# A helical minibinder against the strand face of a NUDIX hydrolase

This site on a NUDIX hydrolase from Calditrichota posed a problem of fitting helices against a largely nonpolar surface. Its strands displayed valines, isoleucine and phenylalanine beside the polar Asp74 and His87, while a neighboring loop offered His5 and Phe6. Covering such a surface means displacing water without leaving polar groups unpaired.

Target sequence: MLNKHFPQVAVGAIIFKDEKILLVKRANAPAKGVWAVPGGKIKPGESMKNALKREILEETNLEIEVGEAVLVFDVIEYGENAELLFHYVIIDFECTVTGGSIKAGDDAADVRWVSEEEVGELKMSEKTKELLKNKYSFGL

Starting binder, 75 residues: SSEEEEEELKEELFEALKEVAEEEAEEFGASEEEYEEIEQGIRYIINALVDAGFRDRDFIFNFLSDNIVLYLRNR

Modelled complex:
């Protein structure tokens, strides 16, 4: 089915701990099988920061404090016949862990603390790789 | 005040991007319903970006203009 709606906003969390970044492997479209920072869509009436806290808790079982936004980019996915399937605008925020113990949730195929050496081997968006390298000197 | 500056930025961007959306919607033959969706979406994204702390007018304008065209071309 074609997505005929104008792009919606989703949010992502950039979380570092012990020289590793928290990544999730997407279980579902868009970007199924791609590693990304955890996050998701904003519910009606929900602030971006509350959406992040909710999504991170659901996906990773972690509690976070949300800091500054650091990146905006689009995510666009086409089907086999070049039809538009998904079109989102993603805003990534720096976040820090304040509680909880890591555990993969319903929407994640896997959740991992990923080292600088490992991150270059994972399939993830080029925009996120560029941010990690340029702003955080993380990965290759 | 900072709140007044933020609201002025949001309104300036919305008016500029509304013009882009009107021109592109006409160019691509969008329905009135499609145009209304674009207009509402643009306002929402502008507010989200400014509320998140982005202040670069040219970046926001160009980013959203590109997204309007991509949406209309591929809808």
């Amino acid at each position: 089915m074609l997505n005929k709606h104008f792009p919606q906003v989703a949010v992502g969390a950039i979380i570092f701990k012990d020289e590793k970044i928290l990544l999730v492997k997407r279980a579902n479209a868009p970007a199924k099988g791609v590693w990304a920072v955890p996050g998701g869509k904003i519910k009606p009436g929900e602030s971006m920061k509350n959406a992040l806290k909710r999504e991170i808790l659901e996906e990773t079982n972690l509690e976070i404090e949300v800091g500054e936004a650091v990146l905006v980019f689009d995510v666009i996915e086409y089907g086999e016949n070049a039809e538009l399937l998904f079109h989102y605008v993603i805003i990534d925020f720096e976040c820090t862990v304040t509680g909880g113990s890591i555990k993969a949730g319903d929407d994640a195929a896997d959740v991992r603390w990923v080292s600088e050496e490992e991150v270059g081997e994972l399939k993830m968006s080029e925009k996120t790789k560029e941010l990690l390298k340029n702003k955080y000197s993380f990965g290759l | 005040s900072s709140e007044e500056e933020e609201e002025e930025l949001k309104e300036e961007l919305f008016e500029a991007l509304k013009e882009v959306a009107e021109e592109e919607a006409e160019e691509f033959g969008a329905s009135e319903e499609e145009y209304e969706e674009i207009e509402q979406g643009i306002r929402y994204i502008i507010n989200a970006l400014v509320d998140a702390g982005f202040r670069d007018r040219d970046f926001i304008f160009n980013f959203l203009s590109d997204n309007i065209v991509l949406y209309l071309r591929n809808r």

All structures and binding effects described here were computed, not measured. Each round altered the running best. Substituted residues belong to the binder, and the residues they touch belong to the target.

## The central strands and their edge

Round 1 put glutamine in place of Gly41, which grazed target Phe6, and alanine in place of Phe63, which lay across Val72, Phe73, Asp74 and Val89. The calculation strongly disfavored the pair. No reliable binding arrangement emerged; removing the broad ring or crowding position 41 could have been responsible.

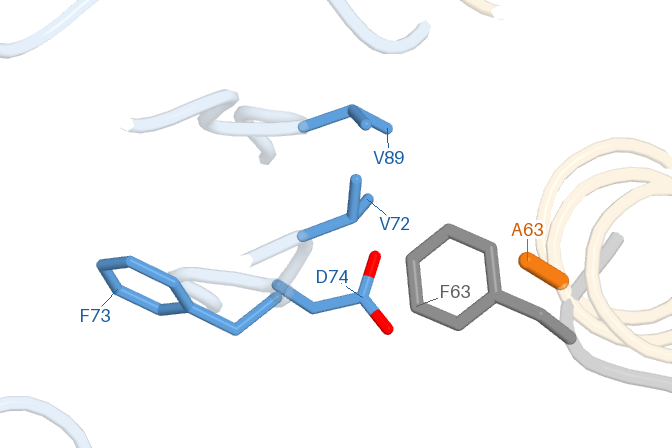
Alanine in place of Phe63 near Val72, Phe73, Asp74 and Val89, with the old side chain gray, the new orange and target residues blue. Throughout, dashed lines are the polar contacts of just the one model drawn; the description keeps to bonds found in a majority of the models.

Round 2 tried phenylalanine in place of Leu49, which touched Val72 and Ile91, and tryptophan in place of Phe54, a loop residue covering Ala69, Leu71 and Val72. Predicted binding was much weaker. The new rings lost Ile91 and Ala69 respectively, and binder Ile45 left Val89, suggesting that extra bulk disturbed the fit.

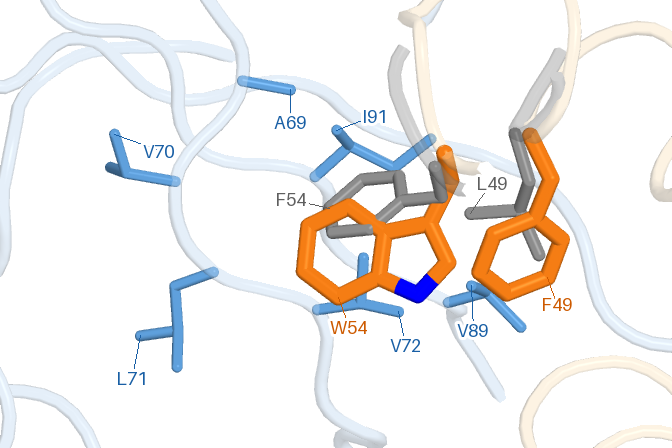
Tryptophan at 54 and phenylalanine at 49, with target Ala69 through Val72, Val89 and Ile91.

In round 3, leucine stood in place of Ala48, beside target Met48, and arginine in place of Phe54 at the strand edge. The design came out far behind in the prediction. Leucine added Val9, but arginine kept only Val72, plausibly because a charged chain covered this nonpolar patch poorly.

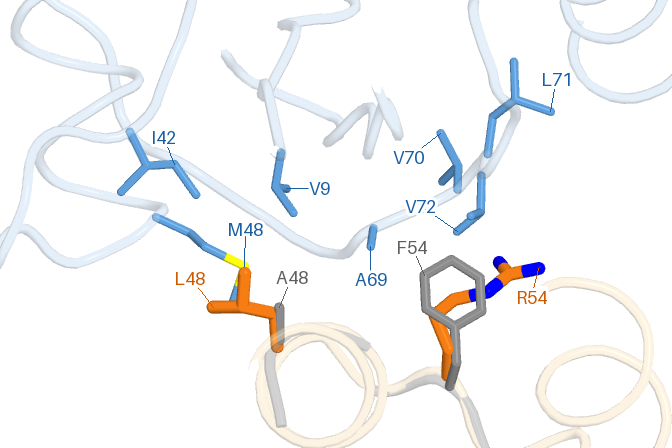
Arginine at 54 and leucine at 48, with target Val9, Met48 and Ala69 through Val72.

## The polar patch and nearby packing

Round 4 placed alanine in place of Asn67, which hydrogen-bonded to target Asp74 and His87, and histidine in place of Asn74, which rested against Tyr78 and Leu84. The predicted effect was positive, and this became the running best. Histidine kept both neighbors, alanine made only glancing contacts, and binder Glu37 gained a hydrogen bond to the Phe6 backbone. Asn67's bonds may not have repaid the cost of shedding water, though neither substitution was tested alone.

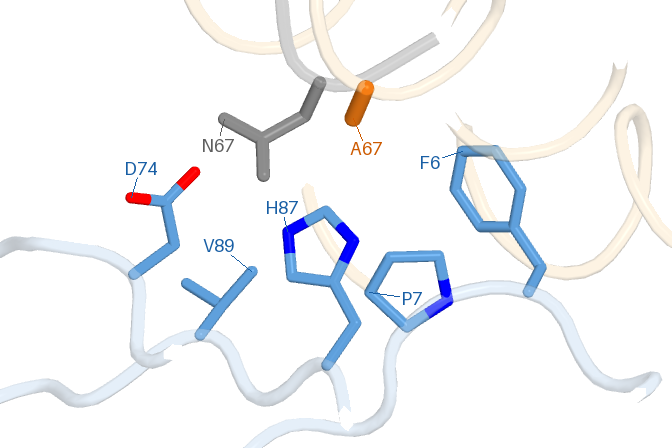
Alanine in place of Asn67, with target Phe6, Pro7, Asp74 and His87.

Round 5 introduced glutamine in place of Asp51, which brushed Met48, and isoleucine in place of Phe59, which leaned on Val72. The modelled interface deteriorated sharply. Glutamine remained marginal, while isoleucine made no lasting target contact, perhaps lacking the ring's reach.

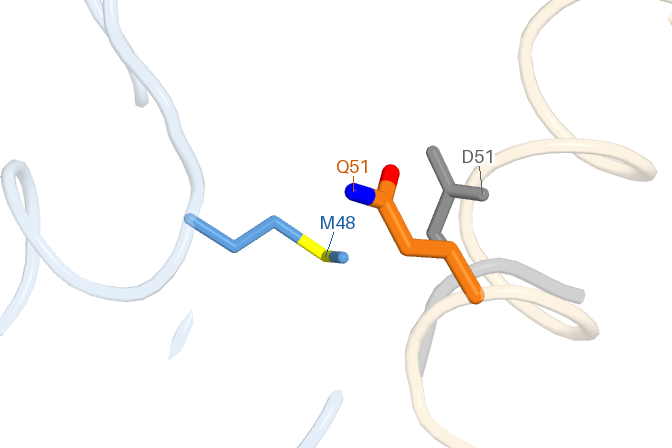
Glutamine in place of Asp51, beside target Met48.

Round 6 paired methionine in place of Phe63, over the central strands, with valine in place of Ile68, against Phe6. Predicted binding was essentially unchanged, so the running best stayed. Methionine retained only Val89, but valine held Phe6, and binder Leu64 and Ala67 joined it there, possibly compensating.

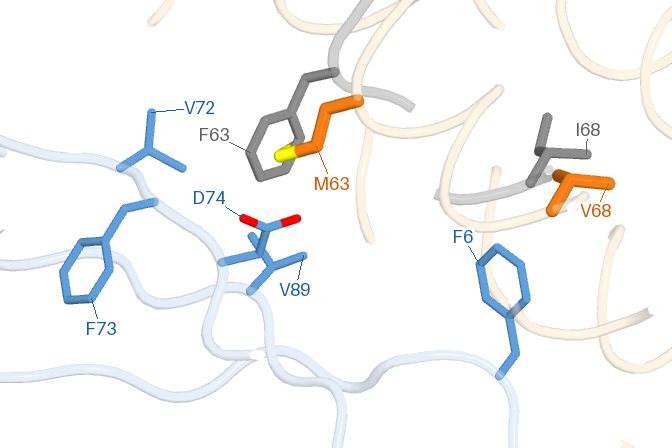
Methionine at 63 and valine at 68, with target Phe6, Val72, Asp74 and Val89.

Round 7 combined phenylalanine in place of Leu49, over Val72 and Ile91, with arginine in place of the central Phe63. The predicted effect was strongly negative. Arginine formed a salt bridge with Asp74, but it lost Val89, and phenylalanine again missed Ile91. The charge pair apparently could not offset poorer packing.

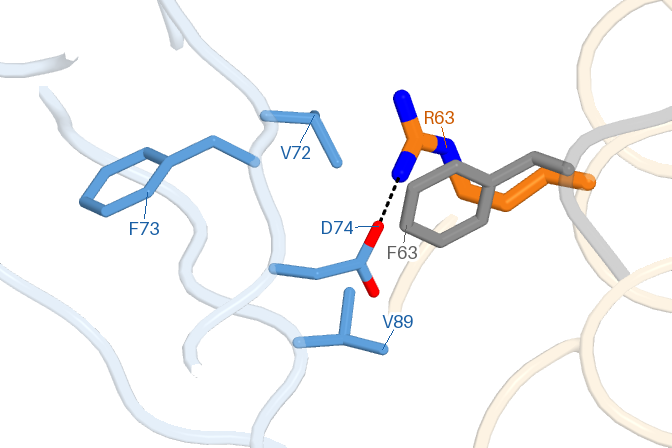
Arginine in place of Phe63, with target Val72, Phe73, Asp74 and Val89.

## The two flanks

Round 8 brought phenylalanine in place of Ala52, nestled among Met48, Ile91 and Phe93, and glutamine in place of Tyr71, which lay against His5 and Phe6. The pair was heavily disfavored by the calculation. No dependable complex was modelled, leaving crowding at 52 and loss of the ring at 71 as possible causes.

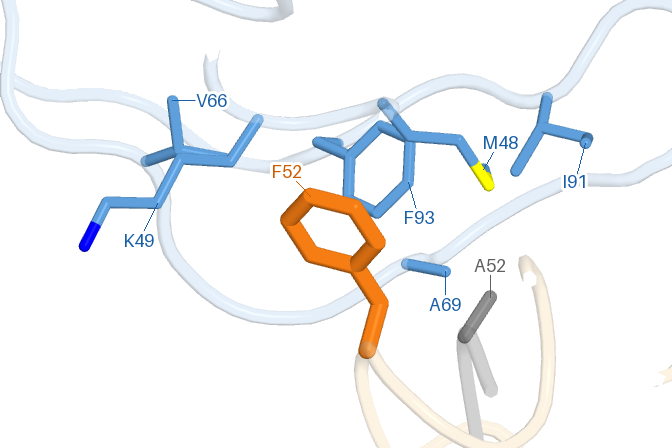
Phenylalanine in place of Ala52, with target Met48, Ile91 and Phe93.

Round 9 used asparagine in place of Ile42, which touched Phe6, and tryptophan in place of Tyr71, on the same target loop. Predicted binding became far weaker. Tryptophan added hydrogen bonds to the Lys4 and His5 backbone, but asparagine scarcely reached Phe6. Losing nonpolar cover there may have outweighed the gains.

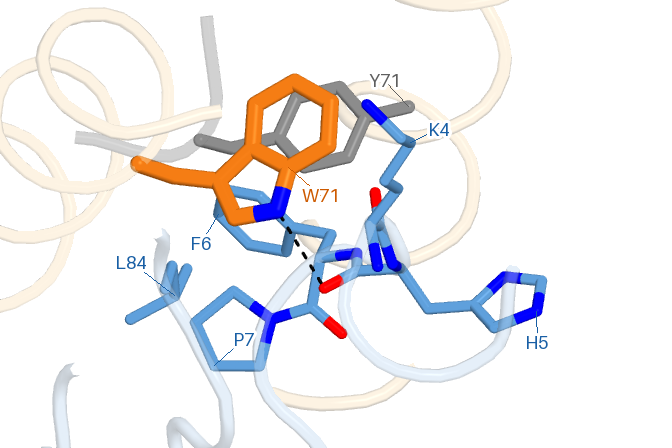
Tryptophan in place of Tyr71, with target Lys4, His5, Phe6 and Pro7.

Round 10 set leucine in place of Ala48, now only skimming Val9, Met48 and Ile91, and tyrosine in place of Leu49, over Val72 and Ile91. This design fell far behind in the prediction. It had no trustworthy docked arrangement, perhaps because enlarging adjacent residues held the helix off the strands.

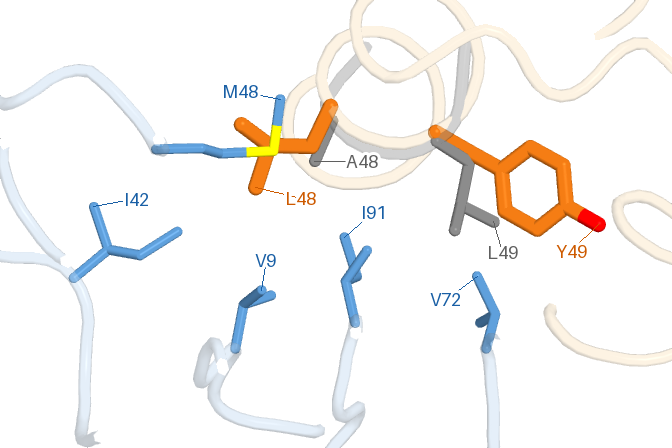
Leucine at 48 and tyrosine at 49, with target Val9, Met48, Val72 and Ile91.

## Back across the strands

Round 11 tested methionine in place of Leu49, and tyrosine in place of Phe54; both originals touched Val72 and Ile91, and the ring also covered Ala69 and Leu71. The modelled interface deteriorated. Tyrosine hydrogen-bonded to the backbone from Val70 to Val72, but neither newcomer reached Ile91. Burying the hydroxyl may have cost what its bonds returned.

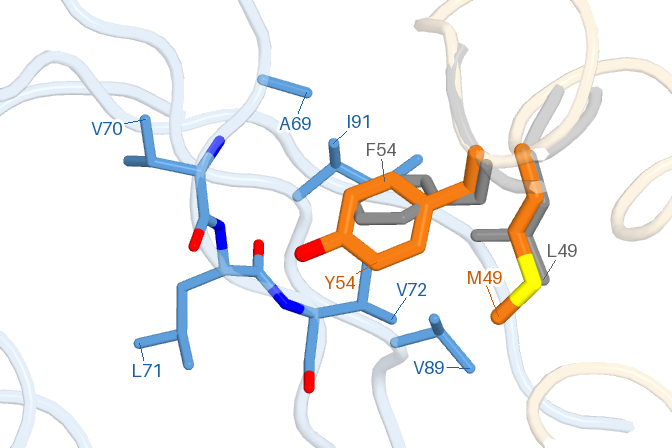
Tyrosine at 54 and methionine at 49, with target Ala69 through Val72 and Ile91.

Round 12 put serine in place of Ala52, amid Met48, Ile91 and Phe93, and tyrosine in place of the central Phe63. The calculation disfavored this by a wide margin. Serine kept its neighbors; tyrosine hydrogen-bonded to Asp74 and His87 but left Val72 and Phe73. Either hydroxyl might have been costly in such nonpolar surroundings.

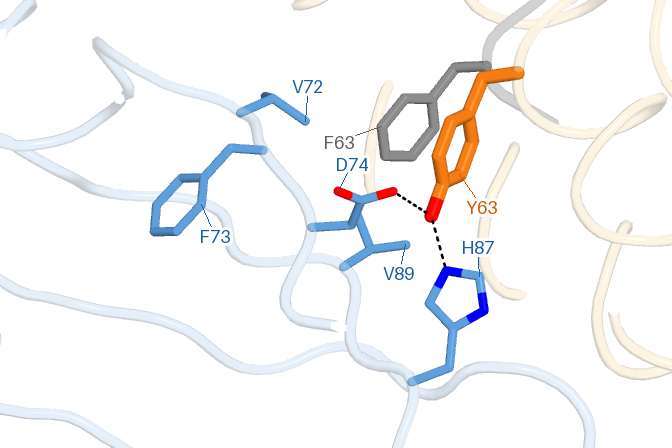
Tyrosine in place of Phe63, with target Val72, Asp74, His87 and Val89.

Round 13 tried isoleucine in place of Ala48, lightly touching Val9, Met48 and Ile91, and phenylalanine in place of Leu70, against Ile76 and His87. The predicted effect was large and negative. Phenylalanine added Tyr78 and Leu84, and isoleucine pressed on Met48. These contacts did not explain the loss, although every enlargement at 48 so far had accompanied one.

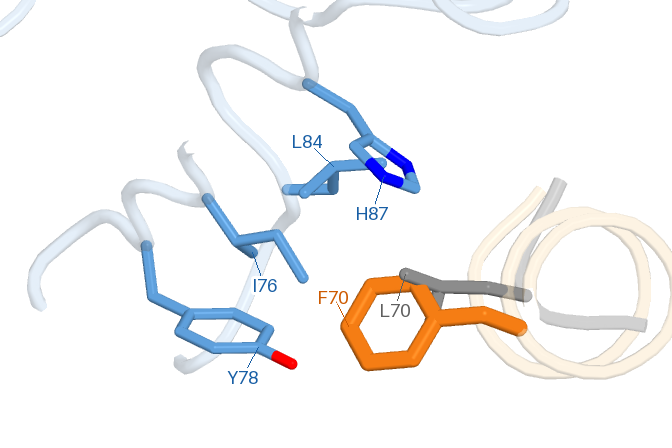
Phenylalanine in place of Leu70, with target Ile76, Tyr78, Leu84 and His87.

Round 14 joined tyrosine in place of Phe54, at the strand edge, with isoleucine in place of Phe63, over Val72 through Asp74 and Val89. Predicted binding was much weaker. Tyrosine again found the backbone but lost Ala69 and Ile91, while isoleucine merely brushed Val89. Its short, branched shape probably spanned the gap poorly.

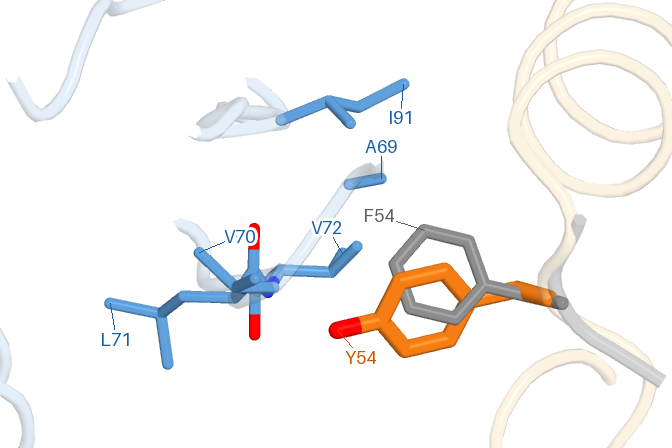
Tyrosine in place of Phe54, with target Ala69 through Val72 and Ile91.

## The His5 loop and the strands beside it

Round 15 placed threonine in place of Ser65, which had no regular target partner, and phenylalanine in place of Tyr71, against His5 and Phe6. The design came out level in the prediction and was not kept. Threonine stayed clear and phenylalanine preserved both contacts, suggesting the hydroxyl at 71 was dispensable.

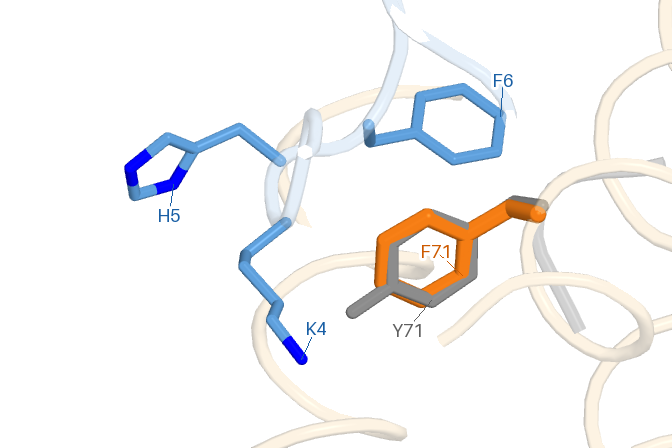
Phenylalanine in place of Tyr71, with target Lys4, His5 and Phe6.

Round 16 introduced aspartate in place of Glu37, which hydrogen-bonded to His5 and the Phe6 backbone, and methionine in place of Phe54, spanning Ala69, Leu71, Val72 and Ile91. The pair came out behind in the prediction. Aspartate kept only the backbone bond and methionine only Val72, so reduced coverage at either spot could have mattered.

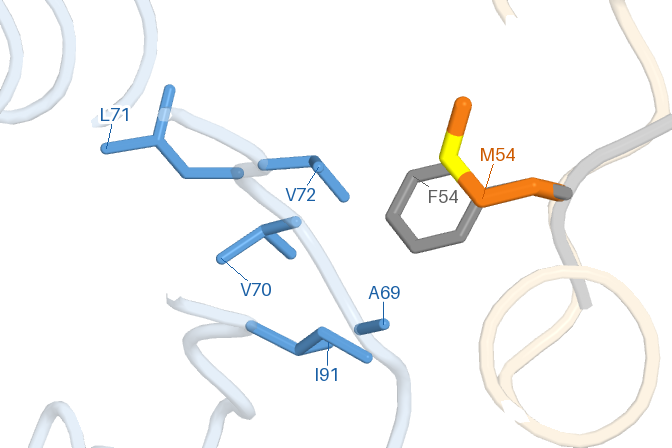
Methionine in place of Phe54, with target Ala69 through Val72 and Ile91.

Round 17 used leucine in place of Glu37, the partner of His5 and Phe6, and aspartate in place of Ala48, near Val9, Met48 and Ile91. The calculation strongly disfavored the result. No credible complex appeared. Leucine could not reproduce glutamate's hydrogen bonds, and aspartate probably brought charge into a nonpolar spot.

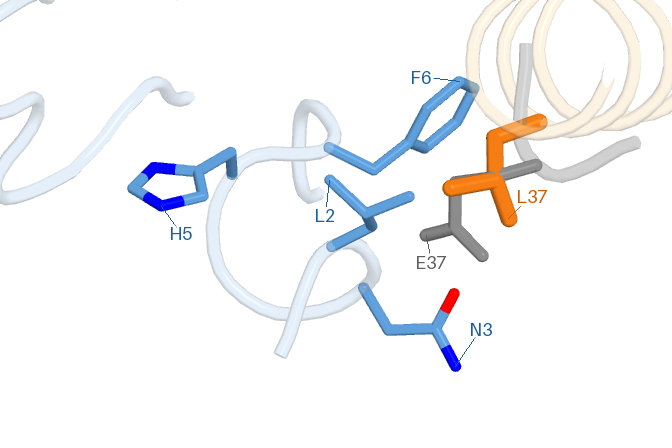
Leucine in place of Glu37, with target Leu2, Asn3, His5 and Phe6.

Round 18 put isoleucine in place of Leu49, over Val72 and Ile91, and methionine in place of Phe63, across Val72 through Asp74 and Val89. The modelled interface improved, and both substitutions entered the running best. Isoleucine held Val72, methionine lay on Asp74 and Val89, and binder Phe54 gained Val70 while leaving Ile91. The pair may have seated the helices better, but the contacts alone did not explain the gain. Methionine had been part of a neutral pair in round 6, which hinted at a role for isoleucine without proving it.

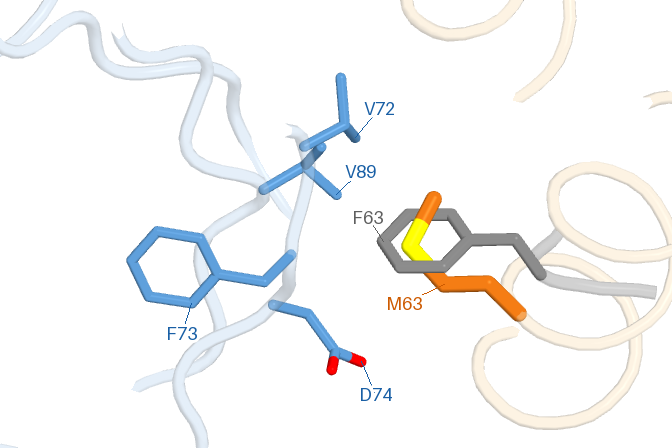
Methionine in place of Phe63, with target Val72, Phe73, Asp74 and Val89.

## The interface as a whole

The best design carried Ile49, Met63, Ala67 and His74. It came out far ahead of the starting binder in the prediction, with a confidently modelled interface.

Final binder: SSEEEEEELKEELFEALKEVAEEEAEEFGASEEEYEEIEQGIRYIINAIVDAGFRDRDFIFNMLSDAIVLYLRHR

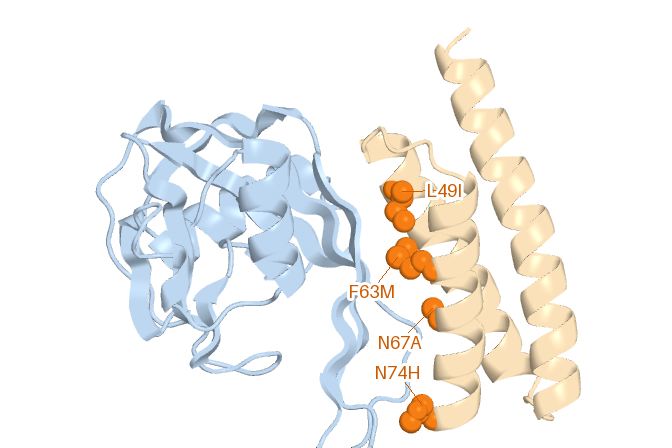
The final complex, with the target pale blue, the binder pale orange and side chains differing from the start as orange spheres.

The predictions favored closely fitted nonpolar coverage of two regions. Around target Phe6, the binder supplied isoleucines at 38, 42 and 45, an aliphatic residue at 68, tyrosine or phenylalanine at 71, and Glu37 for a backbone hydrogen bond. On the strands, the favored designs had phenylalanines at 54 and 59 and leucine or isoleucine at 49 over Val72, with methionine or phenylalanine at 63 over Val89. Alanines at 48, 52 and 67, and histidine at 74 against Leu84, completed the best arrangement.

Since substitutions came in pairs, individual preferences remained inferences. The predictions argued against enlarging 48 or 52, putting rings at 49, replacing Phe54, or bringing charges and hydroxyls onto the nonpolar strands. New hydrogen bonds and a salt bridge repeatedly failed to rescue predicted binding when nonpolar packing was lost alongside them.